Nanobody recognition of a helix and strand on a Barstar family protein

A site that combines nonpolar side chains, exposed backbone and charged groups poses a mixed chemical problem: a binder must shield the nonpolar surface from water while finding partners for the polar groups it covers. Such a site was studied here on a Barstar family protein from Actinomycetota, with a nanobody of 124 residues as the binder. Structures and outcomes alike were computed, not measured, with each mutation judged by a model's assessment of the interface.

Target sequence: MSRPERVPGPLRAVLLAVGAAGCTPRVVSGPASKAEFLDAVAEAFAFPPWFGRNYDALADCLADLSWLPGGRFALVWVGWERLRAADPAAFDVLQEILAAAVTADRLAVYLVDDPPG

Starting nanobody: QVQLQESGGGLVQAGGSLRLSCTVSGRTDNVILSGWFRQAAGKGREFVAAMDWSGGSTYHTDSVKGRFTISKDSAKNTMYLQMNSLKPEDTAVYYCAHLERISSRRFEKFHWNWGQGTQVTVSS

The two are predicted to dock like this:
């Protein structure tokens, strides 16, 4: 199973690292369902109004991104534990989709772990 | 829309000091972090120091802690990097940057705005 990169928090540290890497950050915080996650990502990446709000549509839009400016974006998922707890099956599918969407020149994906104590 | 202009770079001998300035024009009400990054020849860009724009916390990479201090003058919309005890390893183009936030109920969009850079050269 492909999984996106996990990185230690806090979010500000991740944002500084994303900046140094030259990526434009898009932060999704704490969706607790598949529907909430799809809506949050669609809004964060300005998906077209025809976005179908399903797994295949998510994968297609993340592979496209032609409506956004050039350069590389970083999808930063904070509070992913909420979705894993509420819907583990959806969490597993979403991780697989996100990992497959990563490319060296267009999209990075990071799941942010809470920092130790 | 937001424009950043660095100044204060130059040539200095090891052990010396420089103060970089970053003047901001445009709106700043959505800026959450401001900072300095650097890029040495043939290397990737790296984080140097940052601060919360509304005041509070500052952040420094380990190699500059104790030597570099970030600050701002809110009345002049200007951010500073005081660089003391400079080493040849600090030679780089230094960029100031602002991180802007656009929030909604589900997500936050962030955008780094960059200045054009100022050269700092530290000779031995």
């Amino acid at each position: 199973m492909s999984r996106p990169e996990r990185v230690p928090g806090p979010l500000r540290a991740v944002l500084l690292a994303v900046g140094a890497a030259g990526c434009t950050p898009r932060v999704v915080s704490g969706p607790a369902s598949k529907a909430e996650f799809l809506d949050a990502v669609a809004e964060a990446f300005a998906f077209p109004p025809w976005f179908g709000r399903n797994y295949d549509a998510l994968a297609d839009c993340l592979a496209d991104l032609s409506w956004l400016p050039g350069g590389r974006f970083a999808l930063v998922w904070v509070g992913w534990e909420r979705l894993r707890a509420a819907d583990p099956a959806a969490f597993d599918v979403l991780q697989e989709i996100l990992a497959a969407a990563v490319t060296a020149d267009r999209l990075a994906v990071y799941l942010v772990d809470d920092p130790p104590g | 829309q937001v424009q950043l202009q660095e100044s204060g770079g130059g040539l200095v001998q090891a052990g010396g000091s420089l103060r970089l300035s970053c003047t901001v024009s445009g709106r700043t009400d959505n800026v959450i972090l401001s900072g300095w990054f650097r890029q040495a020849a043939g290397k990737g860009r790296e984080f140097v120091a940052a601060m919360d724009w509304s005041g509070g916390s500052t952040y420094h990479t380990d190699s500059v802690k104790g030597r570099f201090t970030i600050s701002k003058d809110s009345a002049k919309n200007t951010m500073y990097l005081q660089m003391n005890s400079l080493k040849p390893e600090d030679t780089a183009v230094y960029y100031c940057a602002h991180l802007e936030r656009i929030s909604s109920r589900r997500f936050e969009k962030f955008h780094w705005n960059w200045g054009q850079g100022t050269q700092v050269t530290v000779s031995s």

Residues are numbered sequentially along each chain, not by an antibody scheme. On the target, the site comprised a helical face (R12, L15, L16, G19, A20), a strand (T24 to V27) and part of another helix (E43, A44). The starting nanobody covered the helical face with residues from its framework and its three binding loops, CDR1 to CDR3, while CDR3 also ran along the strand and reached the other helix. Each trial was made from, and compared with, the best design so far, called the working design.

Trial 1. K109->R, in CDR3, was predicted to leave binding about the same. The lysine had packed against target R26 and A44; the arginine stayed on R26 and hydrogen-bonded to the backbone of E43. Elsewhere, binder F37 gained contact with target L16, but binder R106 lost its salt bridge to D39 and binder W112 its packing on P25. These changes may have cancelled out, and the mutation was not kept.

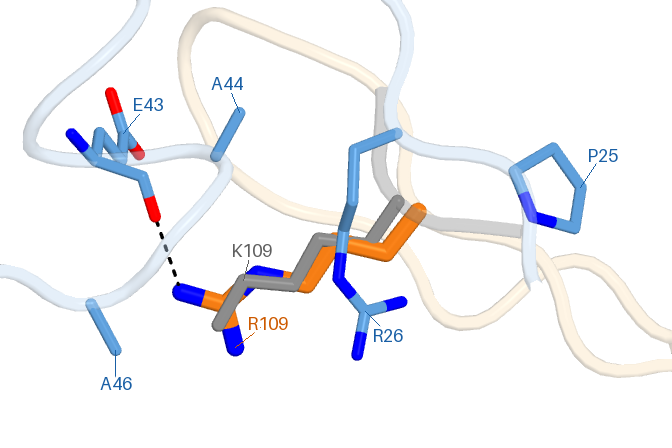
K109->R near target R26, E43 and A44, with the old side chain gray, the new one orange and target residues blue. Dashes in these pictures mark polar contacts in a single prediction; the text goes by what most predictions agree on, which may be fewer bonds.

Trial 2. I32->L and L33->F in CDR1, with F110->D in CDR3, made the nanobody far less likely to bind, by the model. I32 had only grazed target R12, while L33 had packed on R12 and L16. F110 had lain against target L15, P25 and V27 and made backbone hydrogen bonds to the strand. The variant could not be placed reliably and was discarded. A carboxylate in that nonpolar setting would plausibly be costly, although its effect was not isolated.

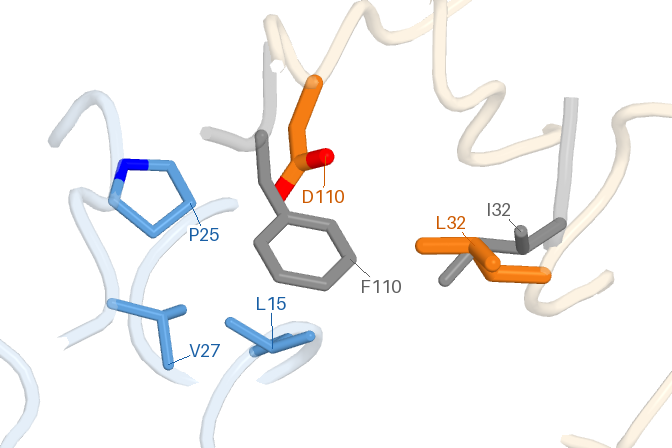
F110->D and I32->L, with target L15, P25 and V27.

Trial 3. F107->Y, in CDR3, was predicted to be harmless but no help. The ring still rested on target E43 and A44, and the tyrosine added a hydrogen bond to the E43 backbone. Perhaps offsetting this, binder R106 lost its salt bridge to target D39, K109 its packing on A44, and F110 its backbone bond to R26. Phenylalanine was retained.

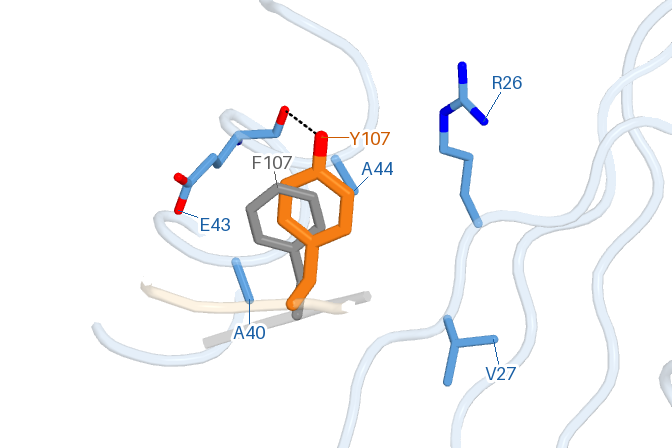
F107->Y beside target A40, E43 and A44.

Trial 4. With L33->F alone, in CDR1, the modelled interface deteriorated. Leucine had fitted against target R12 and L16, whereas the phenylalanine variant had no dependable binding geometry. A larger, rigid ring may not fit against this helix. The loss was smaller than in trial 2, suggesting that the other mutations had contributed there. Leucine stayed.

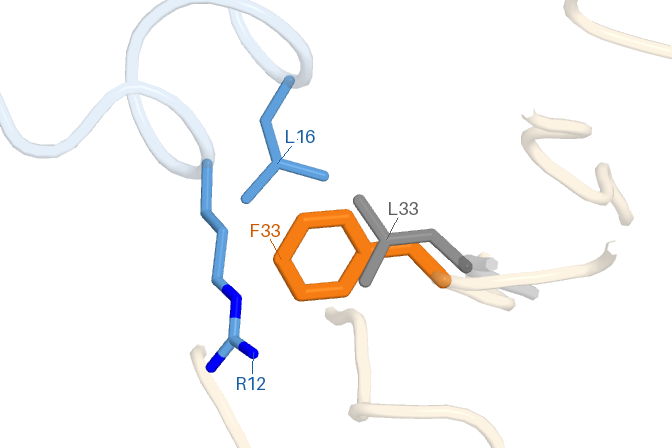
L33->F next to target R12 and L16.

Trial 5. H111->N, in CDR3, was predicted to boost binding. The histidine had brushed target T24, and the asparagine lightly touched both T24 and R26. A small amide may suit the polar side of the strand, but such faint contacts did not explain the gain. This variant became the working design.

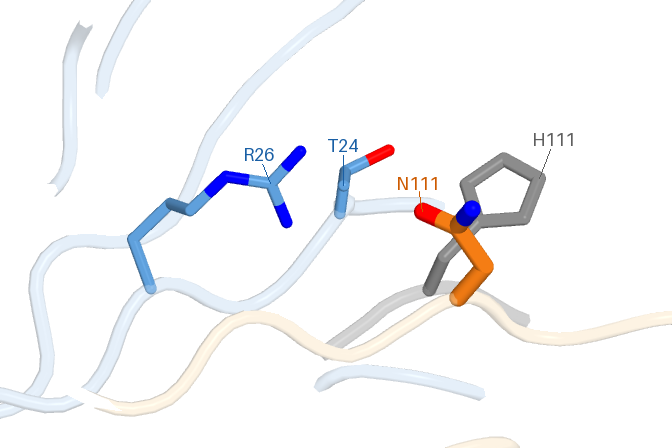
H111->N alongside target T24 and R26.

Trial 6. Y59->K in CDR2 and F110->V in CDR3 were together predicted to be very harmful. Y59 had packed on target R12, and F110 had spanned L15, P25 and V27; the model found no convincing arrangement for the variant. Lysine would bring a positive charge near R12, and valine might be too short to reach L15. Either could have been responsible, and both were dropped.

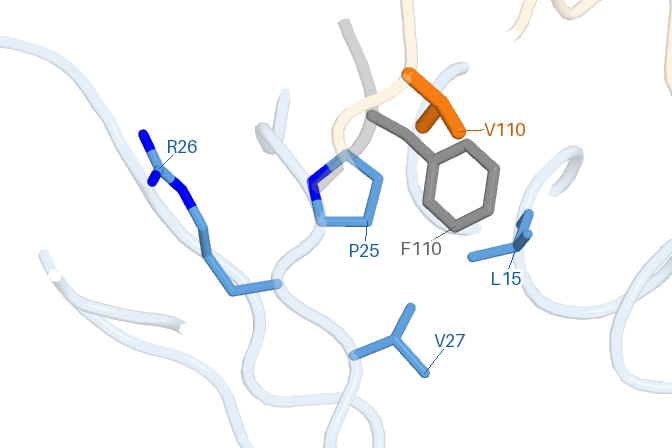
F110->V among target L15, P25, R26 and V27.

Trial 7. Y59->F, in CDR2, made no appreciable difference to predicted binding. Phenylalanine packed on target R12 as tyrosine had, so the hydroxyl appeared dispensable at this stage. The salt bridge from binder R106 to target E43 disappeared without evident cost. The working design was unchanged.

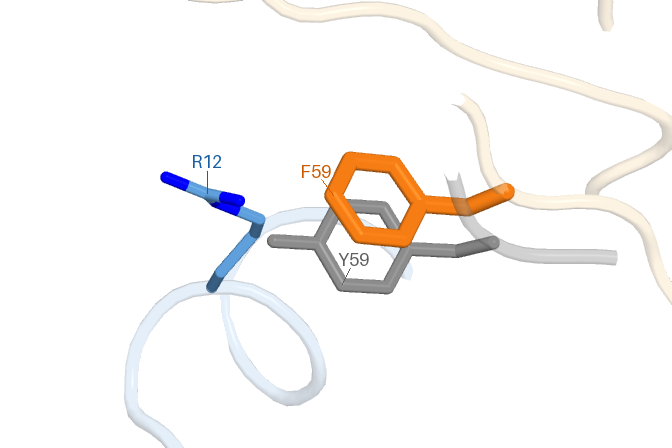
Y59->F against target R12.

Trial 8. After A50->G in CDR2, with R106->L and F107->L in CDR3, the modelled interface deteriorated sharply. A50 had packed on target L16, R106 had touched A40 and paired with E43, and F107 had rested on E43 and A44. In the variant the nanobody shifted: G50 had no stable contact, L106 met target V102 and A104, and L107 met target A108. Removing a methyl group, a charge and a ring together apparently undid the original fit, and none of the mutations was kept.

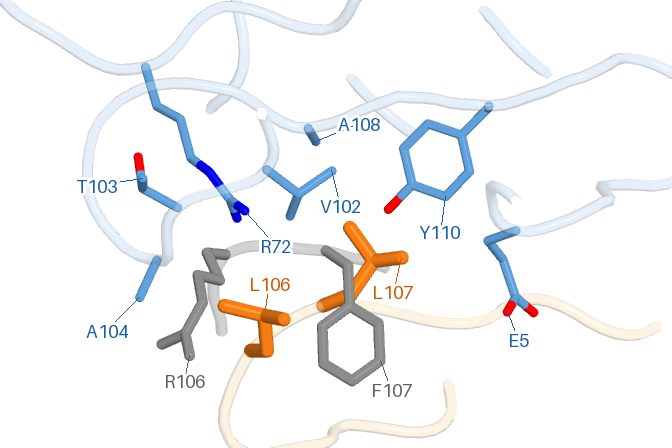
F107->L and R106->L near target V102, A104 and A108, with the old binder laid onto the new pose.

Trial 9. K109->R, now in a CDR3 carrying N111, made the nanobody more likely to bind, by the model. As in trial 1, arginine traded packing on target A44 for a hydrogen bond to the E43 backbone, and it stayed against R26 despite their like charges. This time binder N111 also gained a hydrogen bond to R26. The contrast with trial 1 suggested that the benefit depended on the residue at 111. R109 was carried forward.

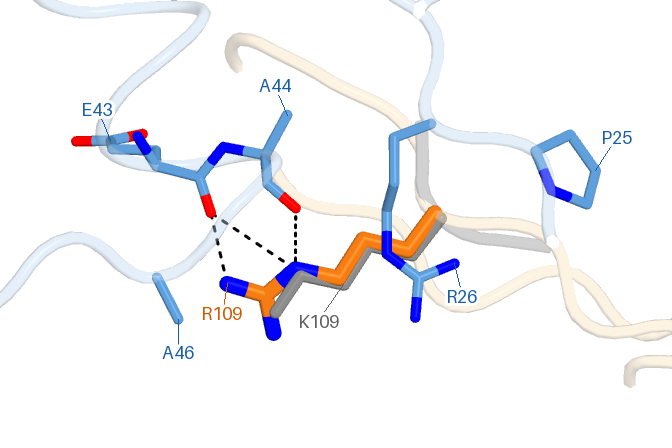
K109->R with target P25, R26, E43 and A44.

Trial 10. E108->Q and F110->L, both in CDR3, were predicted to boost binding greatly. Q108 preserved the backbone hydrogen bond to target V27 and added packing on A44. L110 gave up packing on P25 and V27 but kept L15, along with the backbone bonds to P25 and R26. Removing a negative charge near target E43 may have eased repulsion, and leucine may have let the paired backbones sit more comfortably. Their shares could not be separated, and both entered the working design.

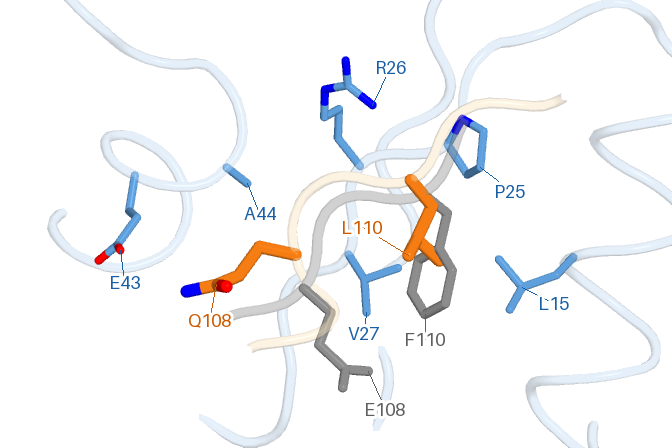
F110->L and E108->Q with target L15, P25, V27 and A44.

Trial 11. R105->S, R106->G and W112->F, all in CDR3, were jointly predicted to be helpful. Neither arginine had a lasting target contact by this point, nor did their replacements. W112 had hydrogen-bonded to the backbone of target L15 and packed on L15, L16, G19 and P25; F112 retained only G19 and P25. The contacts therefore did not account for the gain, although a smaller ring or less positive charge in the loop might have helped. All three were adopted.

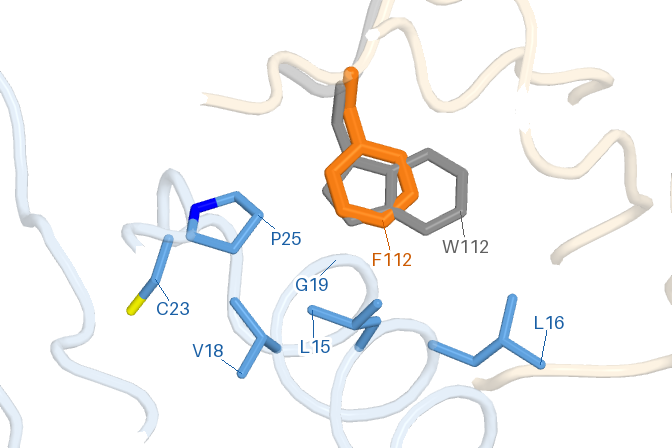
W112->F near target L15, L16, G19 and P25.

Trial 12. G55->D in CDR2, combined with N111->H in CDR3, was predicted to diminish binding. Position 55 made no consistent contact as either residue. Restoring histidine removed the hydrogen bond from binder 111 to target R26, though binder L110 gained packing on P25. The result agreed with the preference for asparagine in trial 5, but a cost from replacing the flexible glycine could not be excluded. Neither mutation was kept.

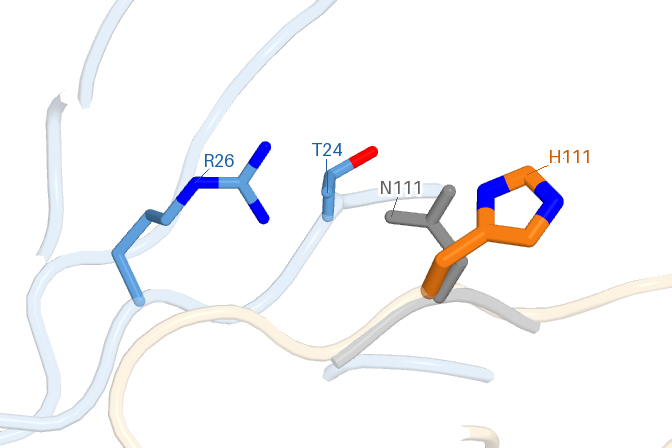
N111->H beside target T24 and R26.

Trial 13. L99->S, in CDR3, left the nanobody much less likely to bind, by the model. The leucine had packed on target L15, and without it no reliable complex emerged. A short, polar serine would probably leave a gap beside L15, and might also deprive the loop of support. L99 remained.

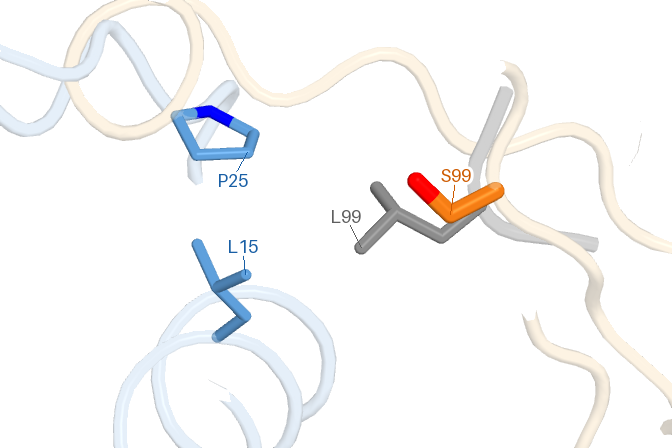
L99->S near target L15 and P25, with the variant laid onto the earlier design's pose.

Trial 14. R109->P, in CDR3, was predicted to do severe harm. The arginine had packed on target R26 and A44 and engaged E43 through both a backbone hydrogen bond and a salt bridge. Proline kept only the packing on R26. Its neighbours suffered too: binder Q108 lost its backbone bond to V27 and its packing on E43, and L110 lost its backbone bond to P25. Proline's constrained ring probably distorted the segment that paired with the strand, and it was rejected.

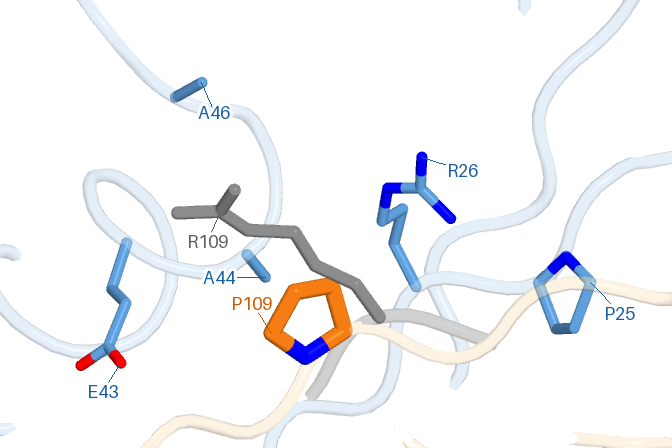
R109->P with target P25, R26, E43 and A44.

Trial 15. The CDR3 mutations F107->Y, L110->M and F112->L caused the modelled interface to deteriorate badly. F107 had by then only grazed target V27, while L110 had packed on L15, and F112 on G19 and P25. The variant's position was too uncertain to assign contacts. Tyrosine had been tolerated in trial 3, which cast suspicion on the flexible methionine or the loss of the ring at 112, though the loop had changed since then. The set was discarded.

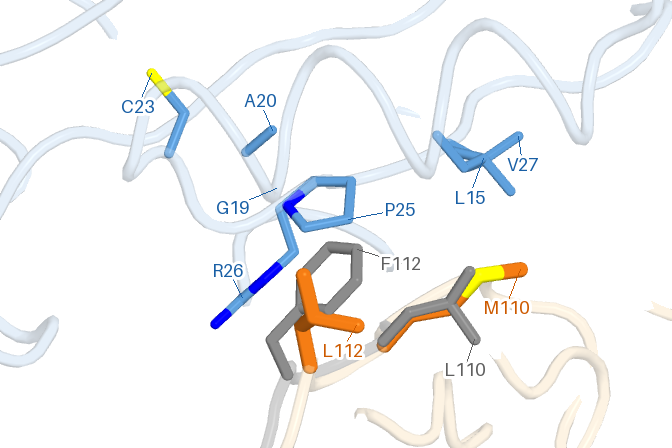
L110->M and F112->L with target L15, G19, P25 and V27.

Trial 16. L110->Y, in CDR3, was predicted to diminish binding steeply. Tyrosine packed more widely than leucine, on target L15, P25 and V27, but the backbone bonds to P25 and R26 were lost. So were the hydrogen bonds from binder Y59 to target R12 and from binder N111 to R26. Since phenylalanine had earlier allowed the backbone pairing, the added hydroxyl may have been what displaced the loop. Leucine was retained.

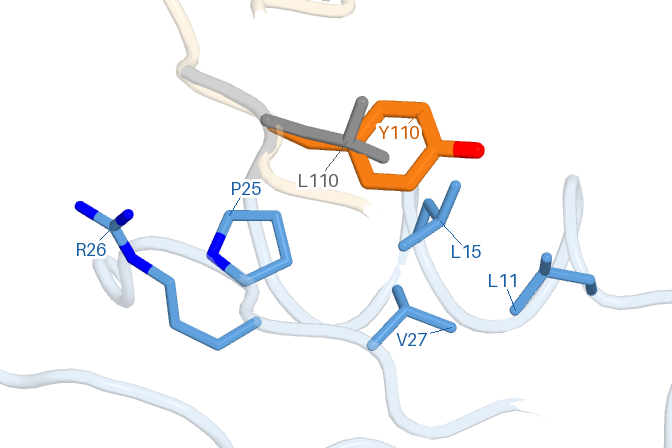
L110->Y among target L11, L15, P25 and V27.

Trial 17. With Y59->R in CDR2, and I102->V and F112->L in CDR3, the nanobody was far less likely to bind, by the model. Y59 had packed on and hydrogen-bonded to target R12, I102 had barely reached R26, and F112 had covered G19 and P25. No trustworthy placement was obtained. Arginine could repel R12, and leucine might cover G19 less well than a flat ring, but neither was tested alone. The working design stood.

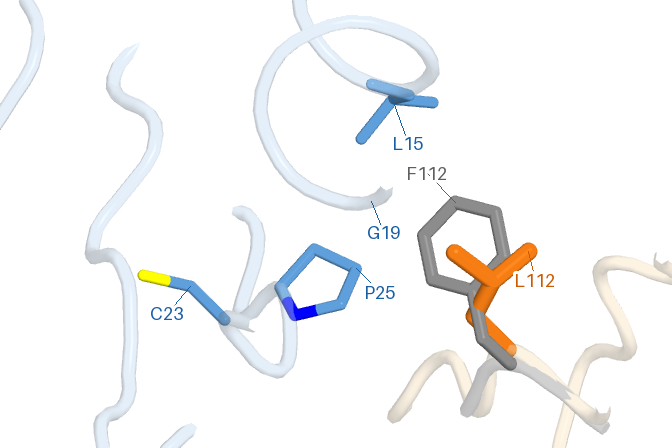
F112->L near target L15, G19 and P25, with the variant laid onto the earlier design's pose.

Trial 18. F107->M, in CDR3, was predicted to be highly harmful. The phenylalanine had only skimmed target V27, yet the methionine variant could not be positioned with confidence. So slight a contact did not explain the loss. The ring may instead have supported the shape of the loop, which would fit the tolerance of tyrosine in trial 3. The mutation was not kept.

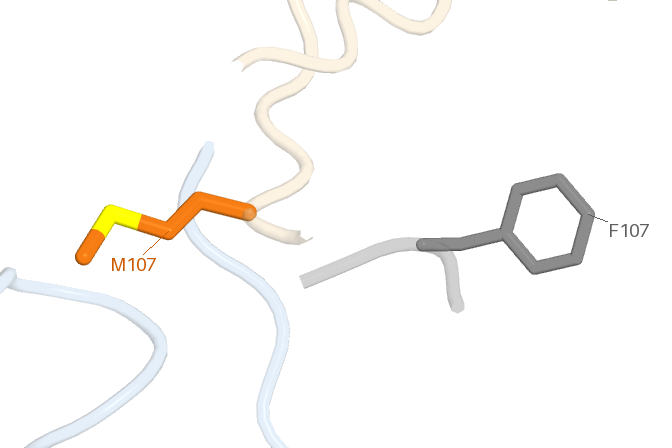
F107->M, with the variant laid onto the earlier design's pose and no target residue close enough to be drawn.

The best design overall was that of trial 11, carrying R105->S, R106->G, E108->Q, K109->R, F110->L, H111->N and W112->F, all in CDR3. Its interface was modelled with confidence, and it was predicted to be far more likely to bind than the starting nanobody.

Final nanobody: QVQLQESGGGLVQAGGSLRLSCTVSGRTDNVILSGWFRQAAGKGREFVAAMDWSGGSTYHTDSVKGRFTISKDSAKNTMYLQMNSLKPEDTAVYYCAHLERISSSGFQRLNFNWGQGTQVTVSS

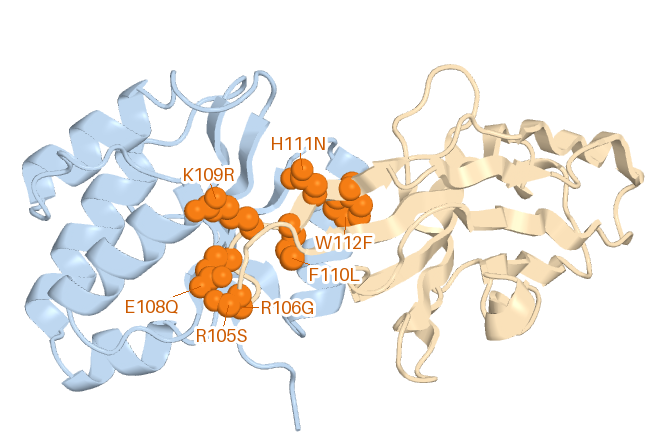
The final complex, with the target pale blue, the binder pale orange and side chains that differ from the start as orange spheres.

The predictions favored a binder that paired its backbone with the target strand while covering the adjacent helix with closely fitting nonpolar groups. Binder residues 108 to 110 supplied the pairing with target P25 to V27. The preferred side chains were glutamine at 108 and leucine at 110 (tested as a pair), arginine at 109 to reach target E43, and asparagine at 111 to bond with R26. On the helix, binder L99 and L110 covered L15, while L33, F37, F47 and A50 surrounded L16, and the rings of F112 and W114 lay over G19. An aromatic residue suited position 59, against target R12, and also 107, despite its slight contact. The arginines at 105 and 106 appeared dispensable.

The predictions argued against phenylalanine at 33, serine at 99, methionine at 107, proline at 109 and tyrosine at 110. Positive charge at 59, leucine at 112, and aspartate, valine or methionine at 110 were also suspect, although each was tried only alongside other mutations. Above all, they discouraged broader side-chain packing gained at the expense of the backbone hydrogen bonds to the strand.